# Minibinder design against a Uhrbacteria nucleotidyl transferase domain protein

The binder covers a largely nonpolar patch of loops, helix and strand on a polymerase nucleotidyl transferase domain-containing protein from Candidatus Uhrbacteria. Every structure and every effect on binding described here comes from computation, not experiment.

Target sequence: MTRALLEQVRNLQIPLGSYVLFGSAPMGVRGMREIKGVDIVVIPEVFEDFKKKPDWVFEIKPNGSECLRQGSLEMFHGWWPGEWDVAKLIAEADLLEGLPFVRLEEVKRWKQMRNSDKDKVDLQLIASYQGL

Starting binder, 94 residues: LIEELEEIVDQYERSIRKGGKKRSSFRLRESVLEFAKVQIEKYMRRLKDNLEDEENRELYEEYKRLLEKLERLEELDEELEEEFEEEEEEEEDD

Computed backbone of the complex, before any changes:
């Protein structure tokens, strides 16, 4: 599941340096849990390119965020809640298995800020992974 | 990992040679460049703590040469961007 989803992202051949994997994917690649989808955060130029593709469906999420969807893959040109510098997230990404992932500390900060029931479980998994 | 970063630098070089002279093309290349710089510098900093190890010292020098190549490519692309900006301004004035 996780490996197959990451392979789908790899097959998109988005230029390294123009995107980063956020959401739960940084946990999934580290084996903390299985993931059901991948959130791809891209520079605006990539978003506009993919928006032209017939197999990517444009959606506006309930929170107003623009999204492109292809099955279990979702693409964004920003992140929520809080203020996120996409360029910095991309530049400082952890390069793992040839894919760029948002640093785990940023994932922690995001989940602490959002603080849903699911986020609280995920924060426990991250703490366990770090031996805390 | 050096091999992955070498490929990123090669990708950047290829994009300079084939990329259009459009604002979106320069913005894409700028993002790739910044990523490559940050990644190379990150691994150099990690190696710098243990340069007494010959293997680490050799790898540090490989990253250093790669960074120098990237910086030369950056200068080339900056010249192309300056030319583009001058051309765009002239067209808008006409």
């Amino acid at each position: 599941m996780t490996r197959a989803l990451l392979e789908q992202v790899r097959n998109l051949q988005i230029p390294l340096g123009s995107y980063v994997l956020f959401g739960s994917a940084p946990m999934g690649v580290r084996g903390m849990r299985e993931i059901k989808g991948v959130d791809i955060v891209v520079i605006p130029e990539v978003f506009e390119d993919f928006k032209k593709k017939p197999d990517w469906v444009f959606e506006i999420k309930p929170n107003g965020s623009e999204c492109l969807r292809q099955g279990s893959l979702e693409m964004f040109h920003g992140w929520w809640p809080g203020e996120w510098d996409v360029a910095k997230l991309i530049a400082e990404a952890d390069l793992l298995e040839g894919l760029p992932f948002v640093r785990l500390e940023e994932v922690k900060r995001w989940k602490q800020m959002r603080n849903s029931d699911k986020d609280k479980v995920d924060l426990q998994l991250i703490a366990s992974y770090q031996g805390l | 990992l050096i091999e992955e970063l070498e490929e990123i630098v090669d990708q950047y070089e290829r994009s300079i040679r084939k990329g259009g002279k459009k604002r979106s093309s320069f913005r894409l290349r700028e993002s790739v460049l910044e990523f490559a710089k940050v990644q190379i510098e990150k691994y150099m900093r990690r190696l710098k703590d243990n340069l007494e190890d010959e293997e680490n010292r050799e790898l540090y020098e490989e990253y250093k040469r790669l960074l120098e190549k990237l910086e030369r490519l950056e200068e080339l692309d900056e010249e192309l961007e300056e030319e583009f900006e001058e051309e765009e301004e002239e067209e808008e004035d006409d």

The target's patch comprises the L16–G17 loop, I43 and E45, a helix running from A87 to E92, and the stretch beyond it through the strand residue L95. The binder lays helix 2 across this surface, with helix 1 alongside. Each candidate is made from the incumbent, the best design so far, and compared with it. All mutations are in the binder.

Candidate 1. E34→R/E79→R changes a helix 2 glutamate that grazes target A91 and a helix 3 glutamate with no lasting target contact. The pair is predicted to improve binding and is carried forward. R34 rests against A91, while R79 stays off the interface. Arginine's longer hydrocarbon stem plausibly covers the alanine better, although the overall change in charge could also contribute.

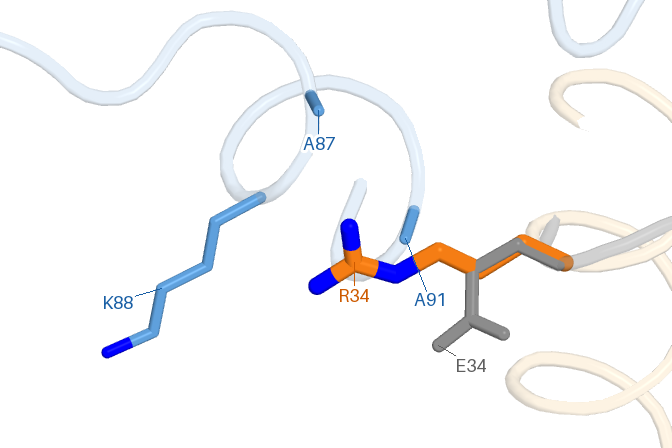
E34→R near target A87, K88 and A91, with the old side chain in gray, the new one in orange and target residues in blue. Only one of the repeated predictions is pictured each time, with dashes for its possible hydrogen bonds; only those that persist from model to model count as bonds in the text.

Candidate 2. In S24→N/R34→Y, the helix 2 serine lightly touches target E45 and the arginine lies on target A91. The candidate comes out behind in the prediction and is dropped. N24 sits against E45, Y34 covers both A87 and A91, and binder F35 reaches target L95. These added contacts do not explain the setback.

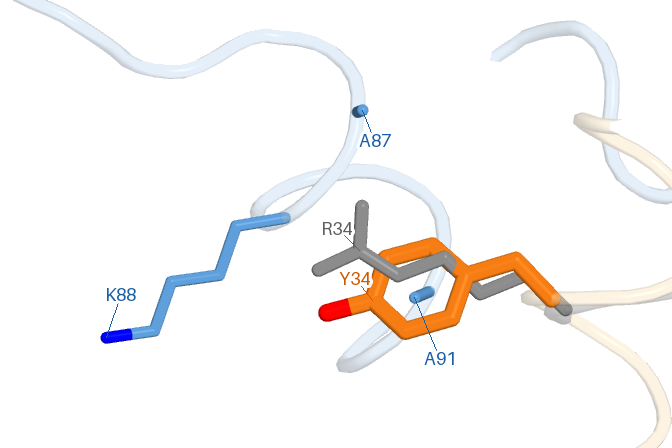
R34→Y beside target A87, K88 and A91.

Candidate 3. L1→R/L28→M replaces the N-terminal leucine, which leans on target L95, and a helix 2 leucine on target I43. The change is predicted to be harmless, but the incumbent stays. R1 leaves the target, whereas M28 keeps I43 and extends to V46. Binder E4 also picks up target L95, and binder R34 picks up A87, perhaps offsetting the loss.

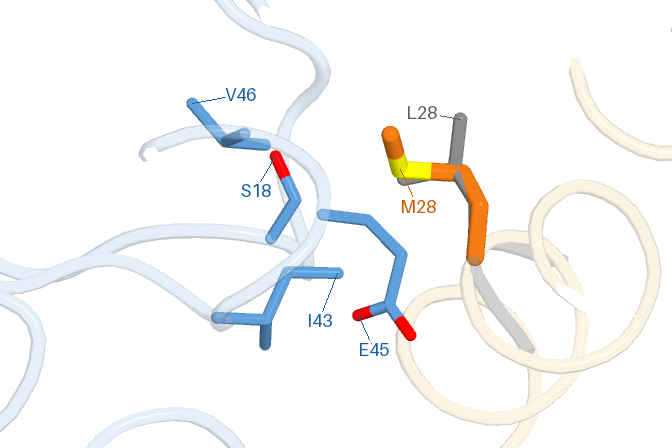
L28→M with target S18, I43, E45 and V46.

Candidate 4. S24→Y/R27→Y/L28→Y alters the start of helix 2, where S24 skims target E45, R27 lies against it and L28 meets target I43. It ranks far worse and is set aside. Y24 finds no stable partner, Y27 moves to target I43 and P44, and Y28 remains on I43. Binder S31 loses I43, though binder Q11 and S25 form new hydrogen bonds. The clustered rings may be too bulky for this edge.

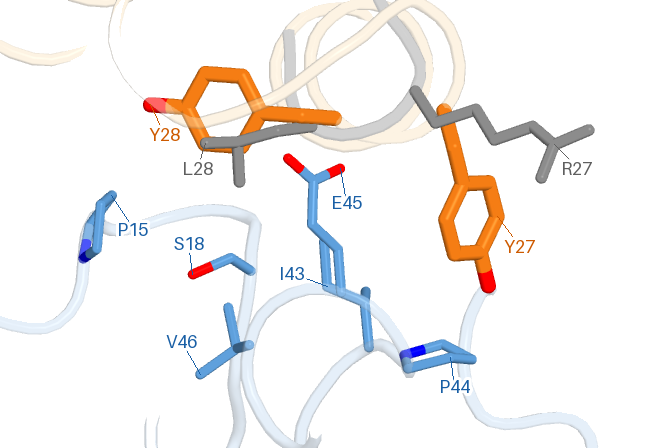
L28→Y and R27→Y near target I43, P44, E45 and V46.

Candidate 5. R34→D/V38→Q/K42→E/Y43→F runs along helix 2. R34 covers target A91, V38 covers A91 and E92, K42 hydrogen-bonds to the A93 backbone, and binder Y43 brushes target L95. The set is predicted to be very harmful and is discarded. No reliable bound arrangement emerges, so new contacts cannot be read. Two new acids and a polar replacement for valine plausibly suit this alanine-rich surface poorly.

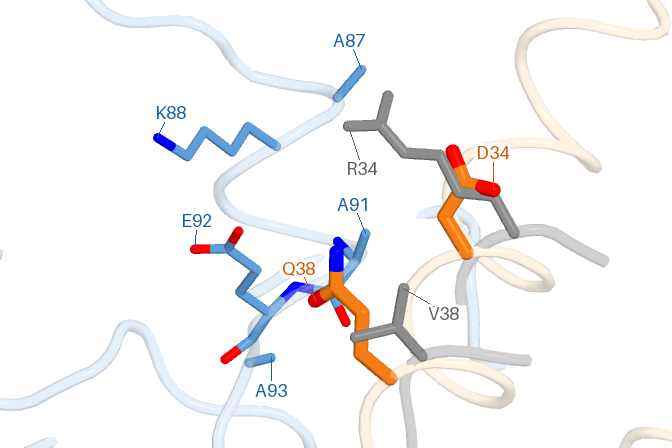
V38→Q and R34→D laid onto the earlier design's pose, near target A87, A91, E92 and A93.

Candidate 6. I8→V/L28→M/F35→W changes the helix 1 contact with target L16, the contact with target I43, and the helix 2 phenylalanine nestled among target L16, G17, I90 and A91. It falls far behind in the prediction and is not kept. The model cannot place the binder with confidence. Since M28 is tolerated in candidate 3, an oversized tryptophan is a reasonable suspect, though it is not tested alone.

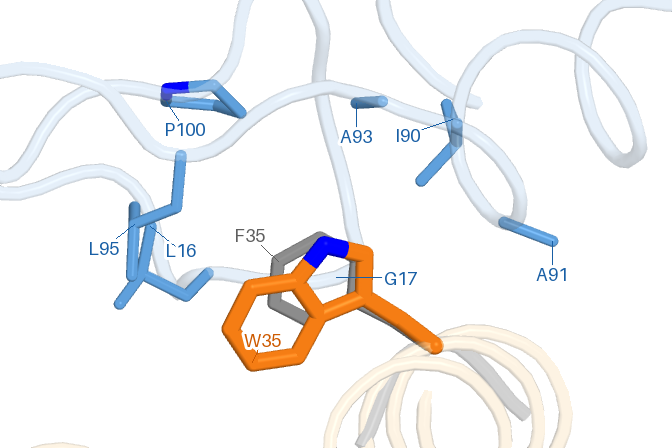
F35→W among target L16, G17, I90, A91 and L95.

Candidate 7. E4→I/V32→I involves a helix 1 glutamate at the fringe of target L95 and G98, and a helix 2 valine over target G17. It ranks about level, leaving the incumbent in place. I4 only grazes L16 and G98, and I32 still covers G17. Binder R34 gains target A87 and binder F35 and Q39 gain L95, while binder L28 loses I43. The extra nonpolar bulk seems to fit without adding much.

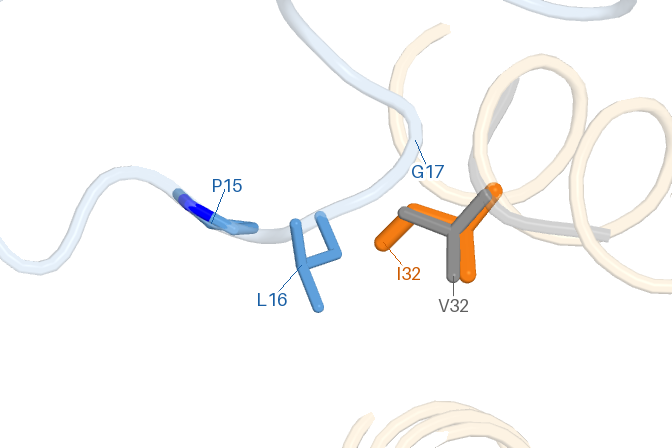
V32→I over target P15, L16 and G17.

Candidate 8. With R34→M/K42→E, the outgoing arginine rests on target A91 and the lysine hydrogen-bonds to the target A93 backbone. The pair is predicted to impair binding and is dropped. M34 scarcely reaches A91, and E42 has no persistent contact. Glutamate cannot donate a hydrogen bond to a backbone carbonyl as lysine can, but either loss could account for the result.

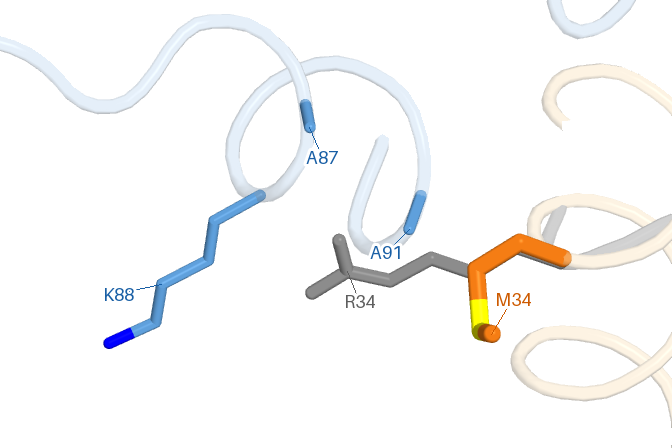
R34→M next to target A87, K88 and A91.

Candidate 9. L5→D/I8→L/S24→V changes two helix 1 residues, L5 brushing target L95 and I8 on target L16, plus the serine near target E45. The ranking is much worse, so the incumbent holds. D5 loses contact, L8 keeps L16, V24 meets E45, and binder Q11 engages target P15 and L16. Helix 2 gives up contacts with target G17 and E92 and its hydrogen bond to A91. A charge beside nonpolar L95, or a reshaped position 8, may disturb how the helices sit.

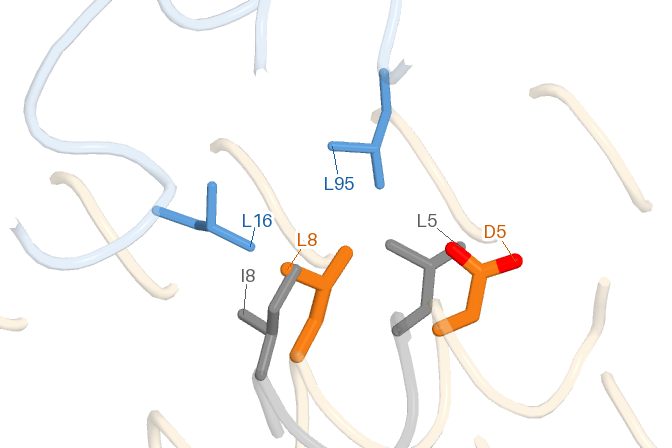
I8→L and L5→D with target L16 and L95.

Candidate 10. E4→M/F35→L replaces the glutamate bordering target L95 and G98 and the ring contacting target L16, G17, I90 and A91. Binding is predicted to suffer greatly, and neither mutation is kept. The binder shifts: M4 spreads over target L16, L95, G98 and L99, but L35 retains only G17 and A91, and binder S31 loses target I43. Leucine probably underfills the ring's site.

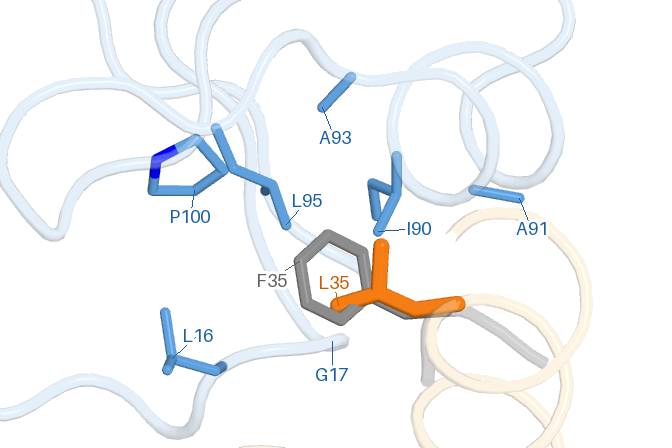
F35→L facing target L16, G17, I90 and A91.

Candidate 11. E4→D/R27→M/R34→E/F35→Y changes a marginal contact with target L95 and G98, the arginines on target E45 and A91, and the central phenylalanine. It ranks far below the incumbent and is discarded. No dependable pose results. Tyrosine may force a hydroxyl into a nonpolar site, and E34 undoes part of candidate 1, but the causes cannot be separated.

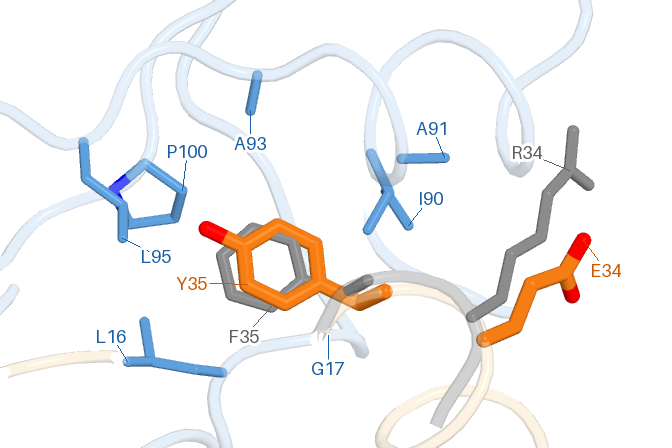
F35→Y and R34→E near target L16, G17, I90 and A91.

Candidate 12. I8→V/V32→I/E74→Q/D94→N alters the residues on target L16 and G17, along with two binder acids off the interface, in helix 3 and at the C-terminus. It comes out ahead in the prediction and becomes the incumbent. V8 and I32 keep the same partners, Q74 and N94 stay clear of the target, and binder R34 adds target A87. Subtler packing or reduced negative charge could be responsible. The presence of V8 here also strengthens the suspicion of W35 in candidate 6.

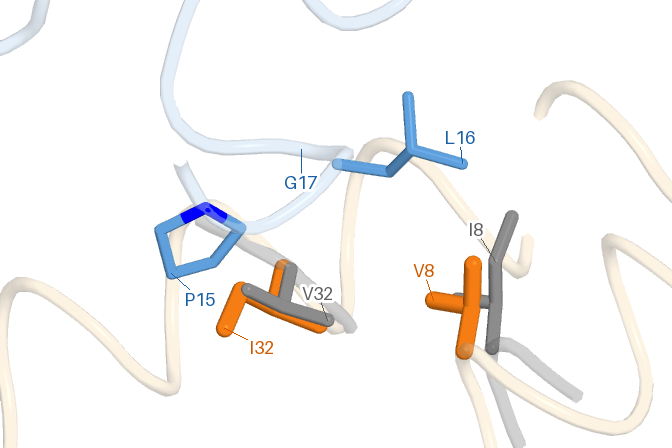
V32→I and I8→V against target P15, L16 and G17.

Candidate 13. E4→Y/L5→A/V8→A/V38→A starts from E4, now hydrogen-bonded to the target G98 backbone, L5 grazing target L95, V8 on target L16, and V38 on target A91 and E92. The prediction is essentially unchanged, and the incumbent remains. Y4 lies on L95 and G98 and hydrogen-bonds to the E97 and G98 backbone. A5 loses contact, A8 hardly reaches L16, A38 keeps only A91, and binder L1 leaves L95. The tyrosine may compensate, helped by binder E7 and Q11 on L16 and Q39 on L95.

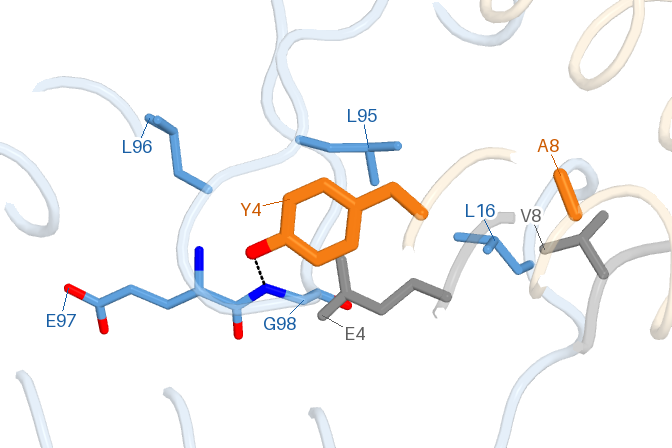
E4→Y and V8→A with target L16, L95, E97 and G98.

Candidate 14. In L1→Q/E4→I/R27→N, the leucine rests on target L95, the glutamate hydrogen-bonds to target G98, and the arginine now forms a salt bridge with target E45. The trio is predicted to be helpful and is carried forward. Q1 hydrogen-bonds to the L95 backbone, I4 lightly touches L16, L95 and G98, and N27 lies against E45 and hydrogen-bonds to it. The amides may suit these edges, though no single mutation can take the credit.

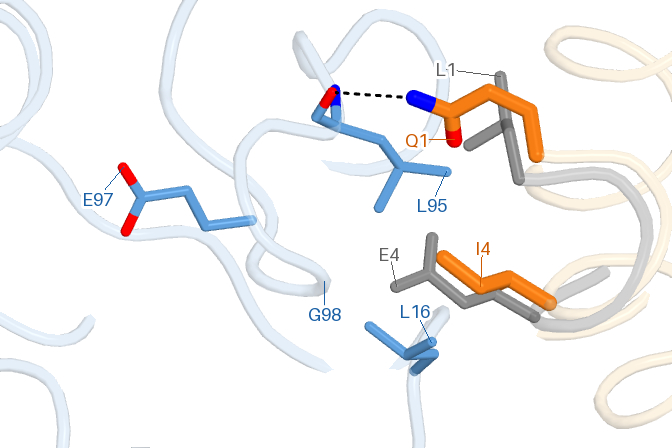
E4→I and L1→Q near target L16, L95, E97 and G98.

Candidate 15. N50→D/L76→E changes a loop residue and a helix 3 residue, neither in regular contact with the target. The effect is predicted to be neutral, and the pair is not adopted. Both new acids remain off the interface, which probably explains the indifference. Binder L28 loses target I43 without evident cost.

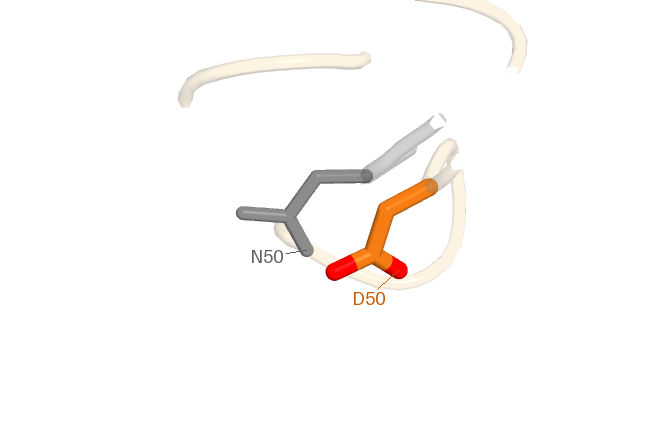
N50→D, with no target residue close enough to show.

Candidate 16. N50→D/E54→G pairs the same loop mutation with one in helix 3, again at positions without target partners. It ranks alongside the incumbent, which stays. Neither new residue engages the target. Glycine generally weakens helices, but any such cost does not show here.

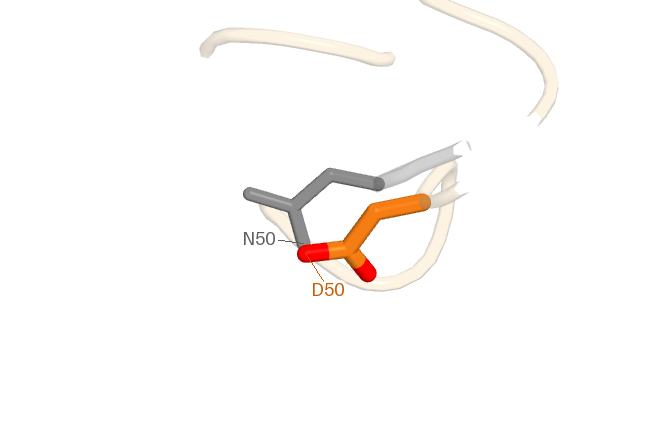
N50→D, with no target residue in range.

Candidate 17. Q1→E/V8→T/Q11→N/S31→E changes the hydrogen bond to target L95, the contact with target L16, a helix 1 glutamine without a steady partner, and the helix 2 serine that hydrogen-bonds to the target G17 backbone and touches I43. It is predicted to impair binding severely and is dropped. E1 and N11 make no lasting contact, T8 only skims L16, and E31 keeps I43 but loses the hydrogen bond. Binder L28, I32 and R34 lose target I43, G17 and A87 respectively, although binder L5 and Q39 gain L95. A large acid in serine's place may push helix 2 away.

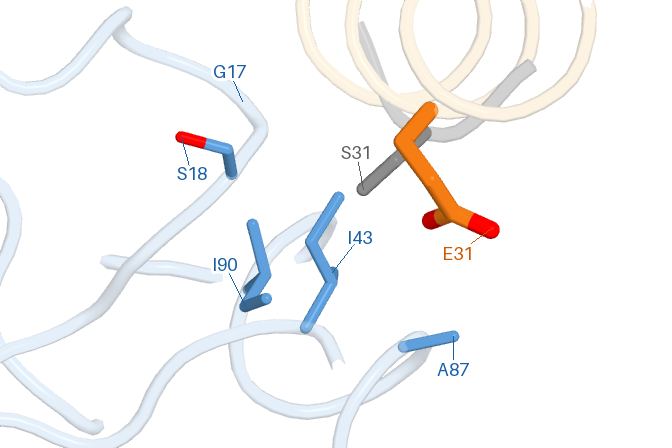
S31→E among target G17, S18, I43, A87 and I90.

The best design is candidate 14, which also carries the mutations of candidates 1 and 12. It ranks far better than the start, and its interface is predicted with confidence.

Final binder: QIEILEEVVDQYERSIRKGGKKRSSFNLRESILRFAKVQIEKYMRRLKDNLEDEENRELYEEYKRLLEKLERLQELDERLEEEFEEEEEEEEDN

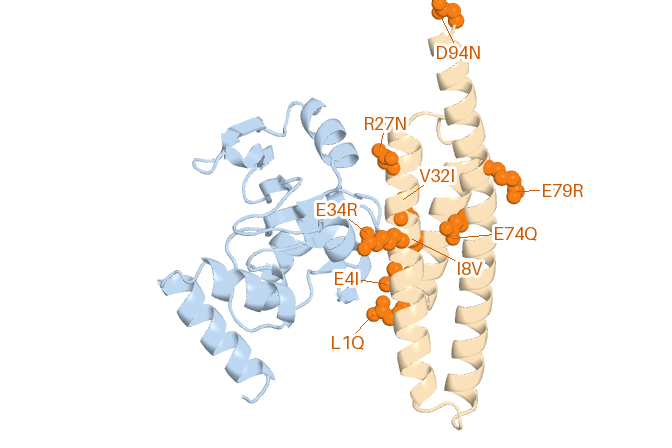
The final complex, with the target in pale blue, the binder in pale orange and side chains that differ from the start as orange spheres.

The predictions favor a helix 2 centered on binder F35, whose ring meets target L16, G17, I90, A91 and L95. Every candidate replacing it, with tryptophan, leucine or tyrosine, ranks far worse, though each carries other mutations. Around it they favor valine or isoleucine at binder position 32 over target G17, arginine at 34 over A87 and A91, and compact nonpolar residues at 8 and 38, facing L16 and A91. Binder S31, Q39 and K42 supply hydrogen bonds to the target backbone at G17, A91 and A93.

The edges appear more permissive. The best design places binder Q1 at target L95 and N27 at target E45, while binder position 28 accepts leucine or methionine against I43 and position 4 accepts isoleucine or tyrosine. Judging from combined mutations, the predictions disfavor resizing F35, clustering aromatic rings at binder positions 24, 27 and 28, and placing acids at 5, 31, 34 or 42.